The target is the HTH HARE-type domain of the probable DNA-directed RNA polymerase subunit delta from Pediococcus pentosaceus. Its sequence is: LSMIEVAHAILAKSGEPMAFVDLANAVQSYLDKTDEEFRNRLSQFYTDLNVDGSFISLGENTWGLRTW

The site spans a helical surface and neighbouring strands joined by a loop. The binder is an antibody Fv, which starts as: VH: QLQLQESGPGLVKPSETLTLTCTVSGGSVSDSKYIWVWIRQPPGKGLEWIGHIVLSGNTNYNPSLKSRVTVSVDTSKNQFSLKLNSVAATDTALYYCARALLDDLFGEDTIWGQGTLVTVSS VL: QSALTQPASVSGSPGQSITISCTGTSSDVGEYLDVSWYQQHPGKAPELMIYKDSERASGVSDRFSGSKSGNTASLTISGLQAEDEADYYCSSFNIAMHQVFGGGTKLTVL

Predicted starting complex, target first:
Amino acid sequence: LSMIEVAHAILAKSGEPMAFVDLANAVQSYLDKTDEEFRNRLSQFYTDLNVDGSFISLGENTWGLRTW
Amino acid sequence: QLQLQESGPGLVKPSETLTLTCTVSGGSVSDSKYIWVWIRQPPGKGLEWIGHIVLSGNTNYNPSLKSRVTVSVDTSKNQFSLKLNSVAATDTALYYCARALLDDLFGEDTIWGQGTLVTVSS
Amino acid sequence: QSALTQPASVSGSPGQSITISCTGTSSDVGEYLDVSWYQQHPGKAPELMIYKDSERASGVSDRFSGSKSGNTASLTISGLQAEDEADYYCSSFNIAMHQVFGGGTKLTVL
Repeated sequence: LSMIEVAHAILAKSGEPMAFVDLANAVQSYLDKTDEEFRNRLSQFYTDLNVDGSFISLGENTWGLRTW
Repeated sequence: QLQLQESGPGLVKPSETLTLTCTVSGGSVSDSKYIWVWIRQPPGKGLEWIGHIVLSGNTNYNPSLKSRVTVSVDTSKNQFSLKLNSVAATDTALYYCARALLDDLFGEDTIWGQGTLVTVSS
Repeated sequence: QSALTQPASVSGSPGQSITISCTGTSSDVGEYLDVSWYQQHPGKAPELMIYKDSERASGVSDRFSGSKSGNTASLTISGLQAEDEADYYCSSFNIAMHQVFGGGTKLTVL
């Protein structure tokens, strides 16, 4: 699973916006348990959030899903 | 031949608002693959990141300045700007604008402006 | 009080090697974060030397190398030359995607 796929699932489950650092920590915690070969860097995750149409910035690096 | 040029007042009085503009030439501020950045350096001191904006609307600011800082984009003028409220002597610095590639932050494709000195004095 | 800690100064003789350290928390320098190094000569804008911990920017001599172990990044300059005399800054984007800088190291070539 990619970081962006896990982020989508986390936000969908919580139903609430999350600051980038909280979302990143939750994604890393999940992937540490399920994918030991994970090597993605956080800059790529930040890029993916900013370019992916499923996510929307609520300002000050706080993220939610566009479908909300 | 992308170039960034800072412009704004060289002298600002304490408690006033500093506004700086970075004009982008040879490229577009509307290019969503970049972040648009403000960094400063007080005389004789180190570099301090102020904040950045991505065209998606996401802003990110230094926590120590967050309450006083706004970074914005003006696509019609091909510019991005820094507004810093309630300035004090400690805001005296050389101010740089920069462009960094979003997926390679401060990597080889990073471009800096020349810098503009702002002095806060009565 | 910089987020990243560098020695204030380092010196070496022409032809020697020196290393400048850059230490922070795991949130500022950890496994998932990239460290860059900048060189700044007096009166000039900073210039990128190293990015992604160890990649040299175009045109940078192979005398410059970068590495990271744990929460400490290092810039090593071999074969010191007079023109290497400058200020050096480490920088990273931390876990919140805030750019952080070290306080800078003045390199003197004696």

Every structure and binding effect described here is computed; none is measured. Numbering is sequential along each chain, not by an antibody scheme. Binder residues are marked heavy or light, and unmarked residues are the target's. Each mutant is made from the running best and compared with it.

Q: Real talk, is heavy V54I/light A96L bad news for binding?

A: Yes, predicted binding suffers. Heavy V54 rests against N50, and the light A96 backbone hydrogen-bonds to N61. Both substitutions add bulk, so crowding is possible, but the mutant cannot be placed reliably enough to tell. The starting design remains the running best.

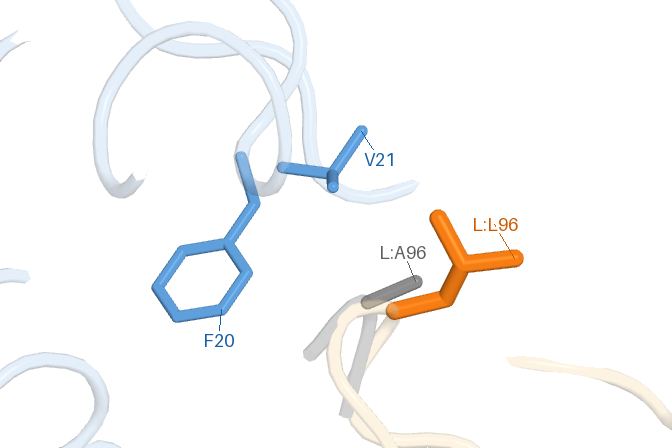
Light A96L is shown with target F20 and V21, with the old side chain gray, the new one orange and target residues blue. These views use one predicted model apiece and draw its polar contacts as dashes; the description keeps to bonds found in a majority of the models.

Q: If we make heavy V54P/light E31D, do we lose affinity?

A: Yes, predicted affinity falls. Proline only grazes N50, and the shortened light D31 gives up faint contact with R39 and R41. Heavy N58 and heavy T59 lose hydrogen bonds to Y46, E60 and N61, suggesting that proline's rigid backbone disturbs CDR-H2.

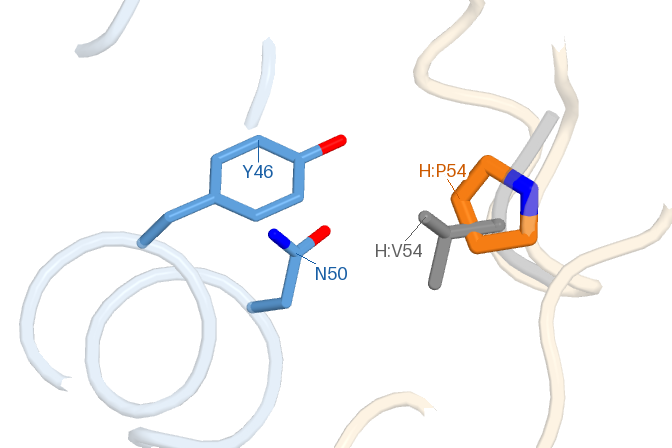
Heavy V54P is shown with target Y46 and N50.

Q: Does heavy S56N/L105M cost us anything in binding to the target?

A: No, it gains predicted binding and becomes the running best. In CDR-H2, serine already hydrogen-bonds to N50, but asparagine's longer amide reaches that residue's backbone too. In CDR-H3, flexible methionine lies against the Y46 ring, whereas leucine met S43. Either substitution could account for the gain.

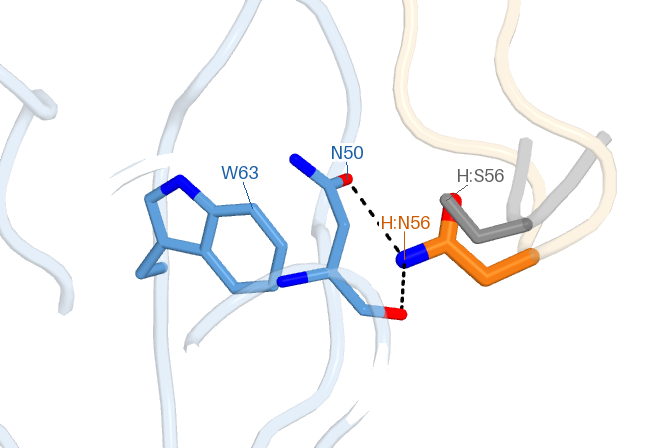
Heavy S56N is shown with target N50 and W63.

Q: Is heavy V54E/G57F bad news for binding?

A: Yes, predicted binding suffers badly. A charge replaces the valine lying against N50, and a large ring replaces a glycine that just brushes S57. Either could disrupt CDR-H2, but no dependable pose emerges to show how.

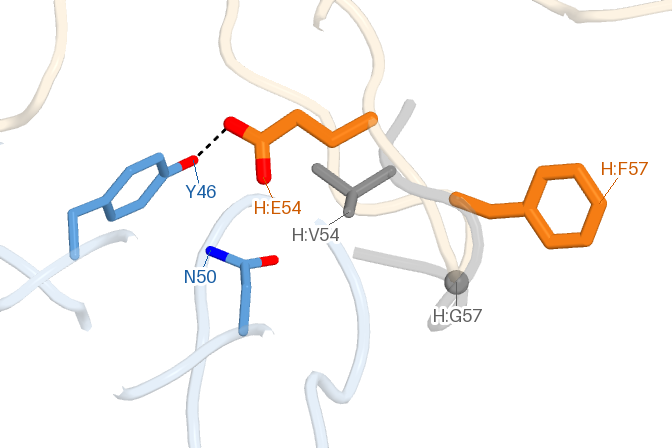
Heavy V54E/G57F is shown with target Y46 and N50.

Q: If we make heavy K33S/light Y32K, do we lose affinity?

A: No, we gain predicted affinity, and both substitutions are kept. In CDR-L1, tyrosine's contacts with E36 and R39 give way to lysine lying along F38, with hydrogen bonds to the F38 and L42 backbones. Neighbouring light L33 regains its hold on R41 and L42. Heavy position 33 has no lasting contact either way, so the light substitution seems the likelier cause, though it is not tested alone.

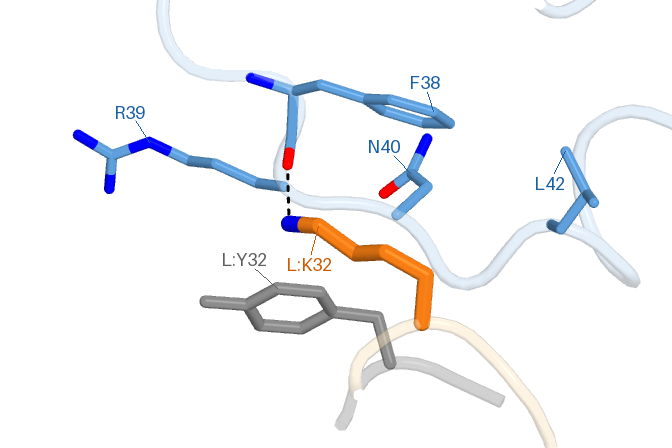
Light Y32K is shown with target F38, R39, N40 and L42, the old binder laid onto the new pose.

Q: Does heavy F106M/light E31R cost us anything in binding?

A: No cost; predicted binding holds about level, and the running best is unchanged. Neither position, in CDR-H3 or CDR-L1, engages the target consistently before or after, which may be why even a charge reversal is tolerated.

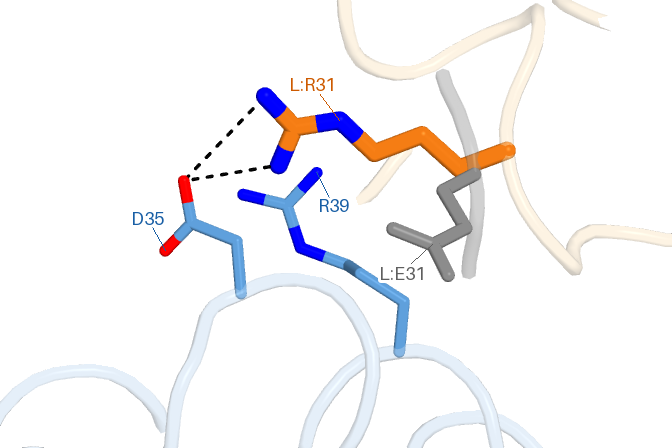
Light E31R is shown with target D35 and R39.

Q: Real talk, is heavy L55I/D103E bad news for binding?

A: No, good news: predicted binding rises, giving a new running best. Heavy position 55 makes no lasting contact with either side chain. The longer heavy E103 only skims S43, Q44 and T47, where aspartate sat against T47, while heavy M105 adds contact with S43. These small shifts do not clearly explain the gain.

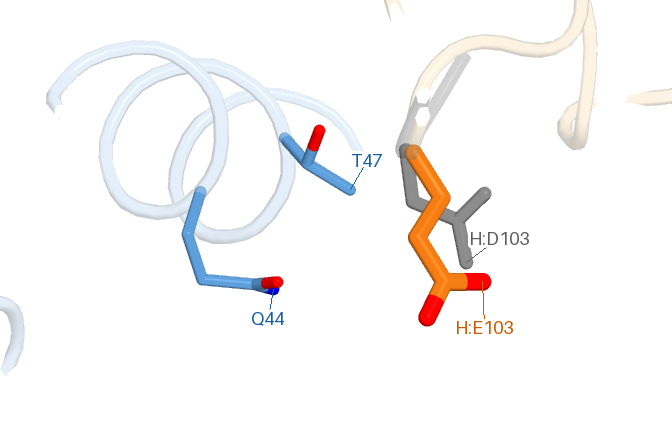
Heavy D103E is shown with target Q44 and T47.

Q: If we make light K32Y/L33I, do we lose affinity?

A: Yes, predicted affinity falls steeply. The restored tyrosine leaves F38 and L42 for E36, R39 and N40. Isoleucine, which branches close to the backbone, loses leucine's contacts with R41 and L42, and the salt bridge from light D34 to R41 disappears. CDR-L1 seems to give up its grip without an adequate replacement.

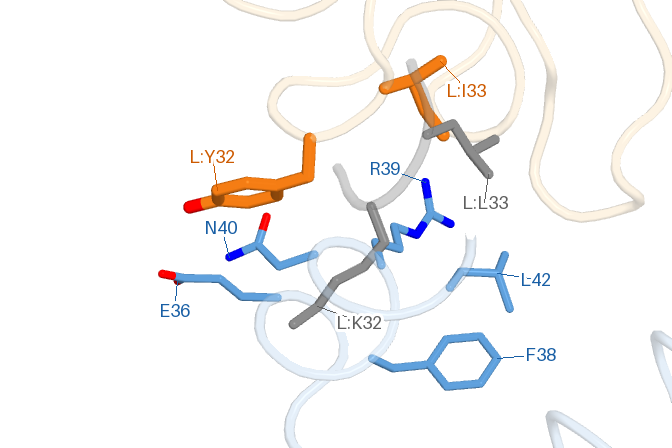
Light K32Y/L33I is shown with target E36, F38, R39, N40 and L42.

Q: Does heavy N60D/L102F cost us anything in binding?

A: Yes, some predicted binding is lost. Phenylalanine keeps leucine's contacts with Y46, T47 and N50, so its bulk adds no partner. Aspartate loosens contact with N61 and brings a negative charge near E60, which may be unfavorable. Heavy N58 also loses a hydrogen bond to N61, and heavy V54 slips off N50.

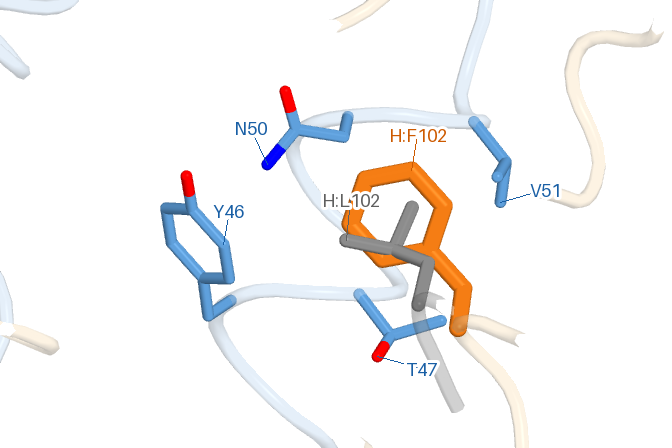
Heavy L102F is shown with target Y46, T47, N50 and V51.

Q: Is heavy N58T/E103A bad news for binding?

A: Yes, modelled binding suffers. Heavy N58, whose amide both donates and accepts hydrogen bonds, links to Y46, N50, S57 and N61. The shorter threonine still touches S57 and W63 but bonds only to N50. Heavy position 103 has only faint contacts either way, so the thinned network is the likelier cause.

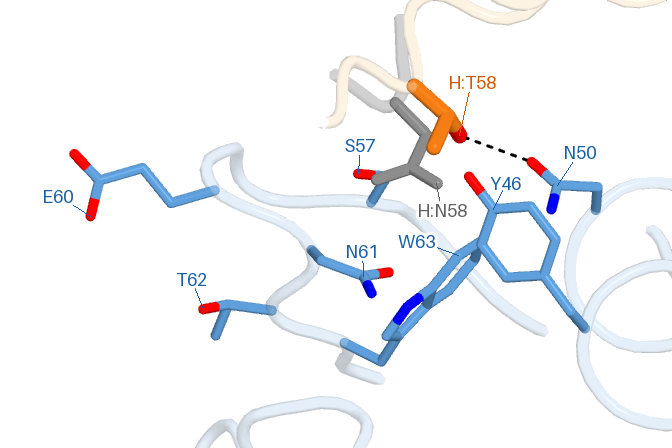
Heavy N58T is shown with target Y46, N50, S57, E60, N61, T62 and W63.

Q: If we make heavy S32V/light D53W, do we lose affinity?

A: No, predicted affinity is roughly kept, though the mutant is not carried forward. The valine in CDR-H1 merely brushes N50 and V51. Tryptophan removes the CDR-L2 salt bridge to R41, and light K32 trades its hydrogen bonds to F38 and L42 for contact with E36. That salt bridge appears dispensable.

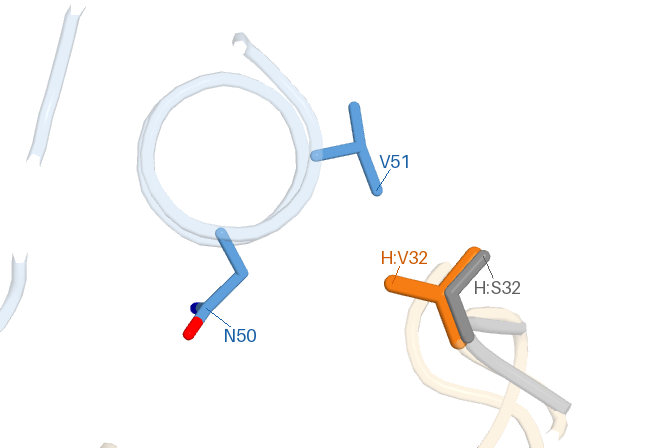
Heavy S32V is shown with target N50 and V51.

Q: Does heavy G57T/L102T cost us anything in binding?

A: Yes, computed binding weakens. Each threonine adds a hydrogen bond, heavy T57 to the S57 backbone and heavy T102 to T47. But leucine's contact with N50 goes, as do bonds from heavy N56 to N50 and from heavy N58 to S57 and the N61 backbone. The new bonds apparently fail to repay those losses.

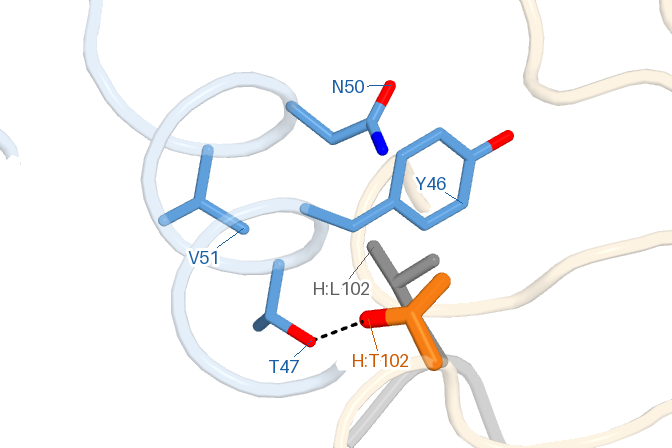
Heavy L102T is shown with target Y46, T47, N50 and V51.

Q: Real talk, is heavy N58Y/Y61D bad news for binding?

A: Yes, predicted binding suffers severely. Heavy Y58 leans on I56 and S57 but makes none of asparagine's hydrogen bonds, probably because its ring is too large for the same niche. Heavy D61 loses tyrosine's contact with E60, whose charge may repel it. Heavy N56 and heavy T59 shed hydrogen bonds too.

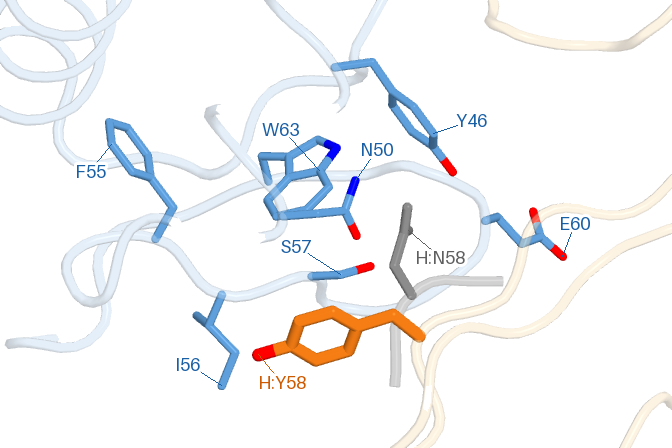
Heavy N58Y is shown with target Y46, N50, F55, I56, S57, E60 and W63.

Q: If we make heavy H52A/light D34N, do we lose affinity?

A: Yes, modelled affinity falls. Alanine cannot supply histidine's hydrogen bond to Y46. Neutral asparagine loses aspartate's salt bridge to R41 and hydrogen bond to S43, and light K32 no longer bonds to F38 or L42. Both chains lose polar contacts, so neither substitution can be singled out.

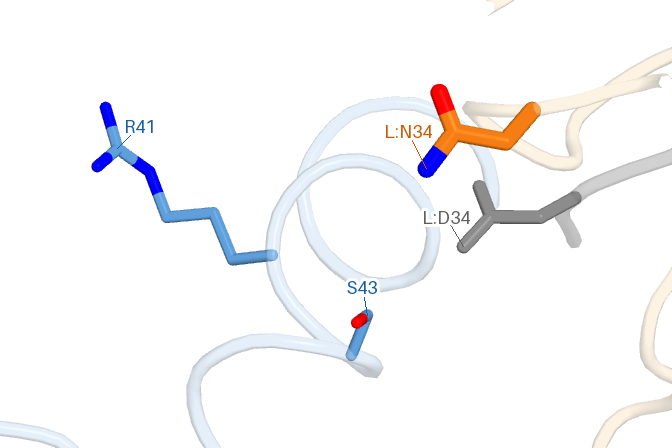
Light D34N is shown with target R41 and S43.

Q: Does heavy E103S/light D34P cost us anything in binding?

A: No cost; predicted binding stays about the same, and the running best stands. Serine, like glutamate, only grazes T47. Proline gives up aspartate's links to R41 and S43. Tolerating that loss hints that heavy H52A mattered in the previous mutant, although proline and asparagine may shape the loop differently.

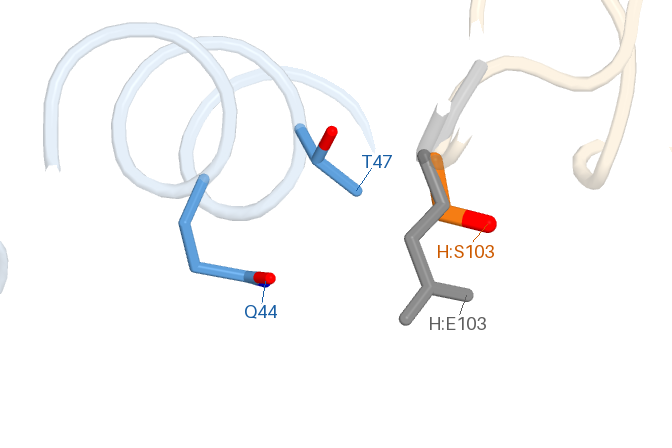
Heavy E103S is shown with target Q44 and T47.

Q: Is heavy N56T/N60D bad news for binding?

A: Yes, predicted binding suffers. Threonine hardly reaches N50, forfeiting asparagine's hydrogen bonds. Heavy position 60 shifts from N61 to E60, setting one acid against another. Both mutants carrying heavy N60D fare worse, consistent with repulsion, but each includes another plausible cause.

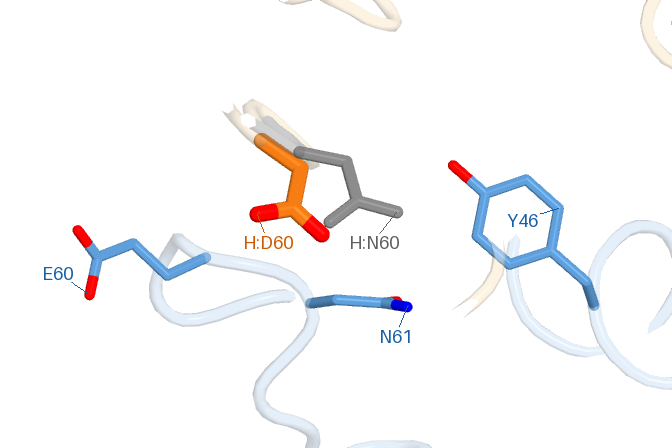
Heavy N60D is shown with target Y46, E60 and N61.

Q: If we make light K32V/L33Y, do we lose affinity?

A: No, we gain predicted affinity, and this becomes the running best. Valine drops lysine's contacts with F38 and L42, while tyrosine lies against R39 and N40 in place of leucine's R41 and L42. The backbones of light G30 and light F93 now hydrogen-bond to R39, and the light D34 salt bridge goes. Aromatic rings pair well with arginine, so this new grip on R39 may outweigh the losses.

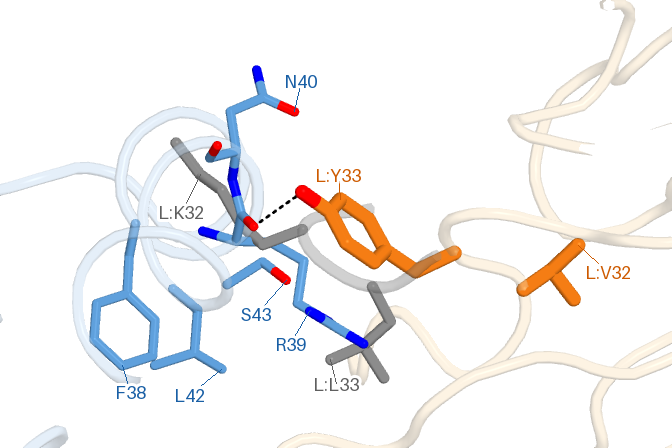
Light K32V/L33Y is shown with target F38, R39, N40, L42 and S43.

Q: Does heavy L102F/light D28H cost us anything in binding?

A: Yes, predicted binding drops. Phenylalanine keeps leucine's contacts with Y46 and T47 and adds N50, while light position 28 has no lasting contact either way. The contacts do not explain the loss, though both mutants carrying heavy L102F fare worse.

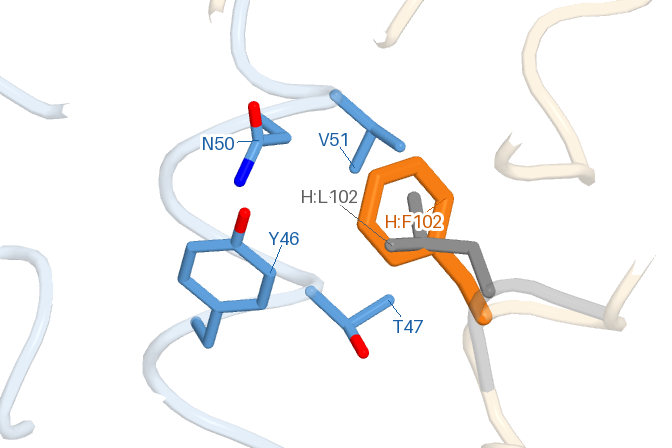
Heavy L102F is shown with target Y46, T47, N50 and V51.

The best design overall carries heavy K33S/L55I/S56N/D103E/L105M and light Y32V/L33Y, with light position 32 passing through lysine on the way. It is predicted to bind far better than the start, and its interface is modelled with confidence. Its sequence is: VH: QLQLQESGPGLVKPSETLTLTCTVSGGSVSDSSYIWVWIRQPPGKGLEWIGHIVINGNTNYNPSLKSRVTVSVDTSKNQFSLKLNSVAATDTALYYCARALLEDMFGEDTIWGQGTLVTVSS VL: QSALTQPASVSGSPGQSITISCTGTSSDVGEVYDVSWYQQHPGKAPELMIYKDSERASGVSDRFSGSKSGNTASLTISGLQAEDEADYYCSSFNIAMHQVFGGGTKLTVL

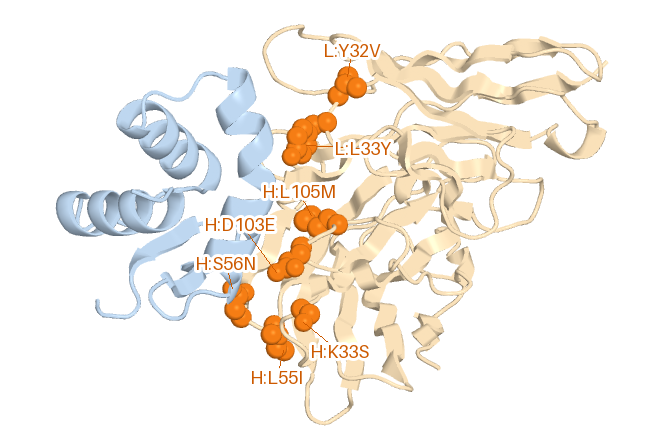
The whole final complex is shown with the target pale blue, the binder pale orange and side chains that differ from the start as orange spheres.

For this target, the predictions favor a polar CDR-H2 network centred on heavy N58, which bonds to Y46, N50, S57 and N61 and rests against W63. Around it, they favor asparagine at heavy 56 for N50, histidine at heavy 52 for Y46 and a compact valine at heavy 54. Heavy T59, heavy N60 and heavy Y61 hold the E60 and N61 loop.

On the helical surface, they favor nonaromatic hydrophobic side chains: heavy L102 against Y46 and T47, and heavy M105 against Y46. Light I95 and light M97, never varied, cover L42. In CDR-L1, the favored pairing is light V32 with light Y33, its ring against R39 and N40. The salt bridges to R41 appear optional.

The predictions argue against replacing heavy N58 or heavy V54, enlarging heavy G57, putting an acid at heavy 60 or 61, swapping heavy L102 for phenylalanine or threonine, and pairing light Y32 with light I33. Because the substitutions come in pairs, each single-position preference remains an inference.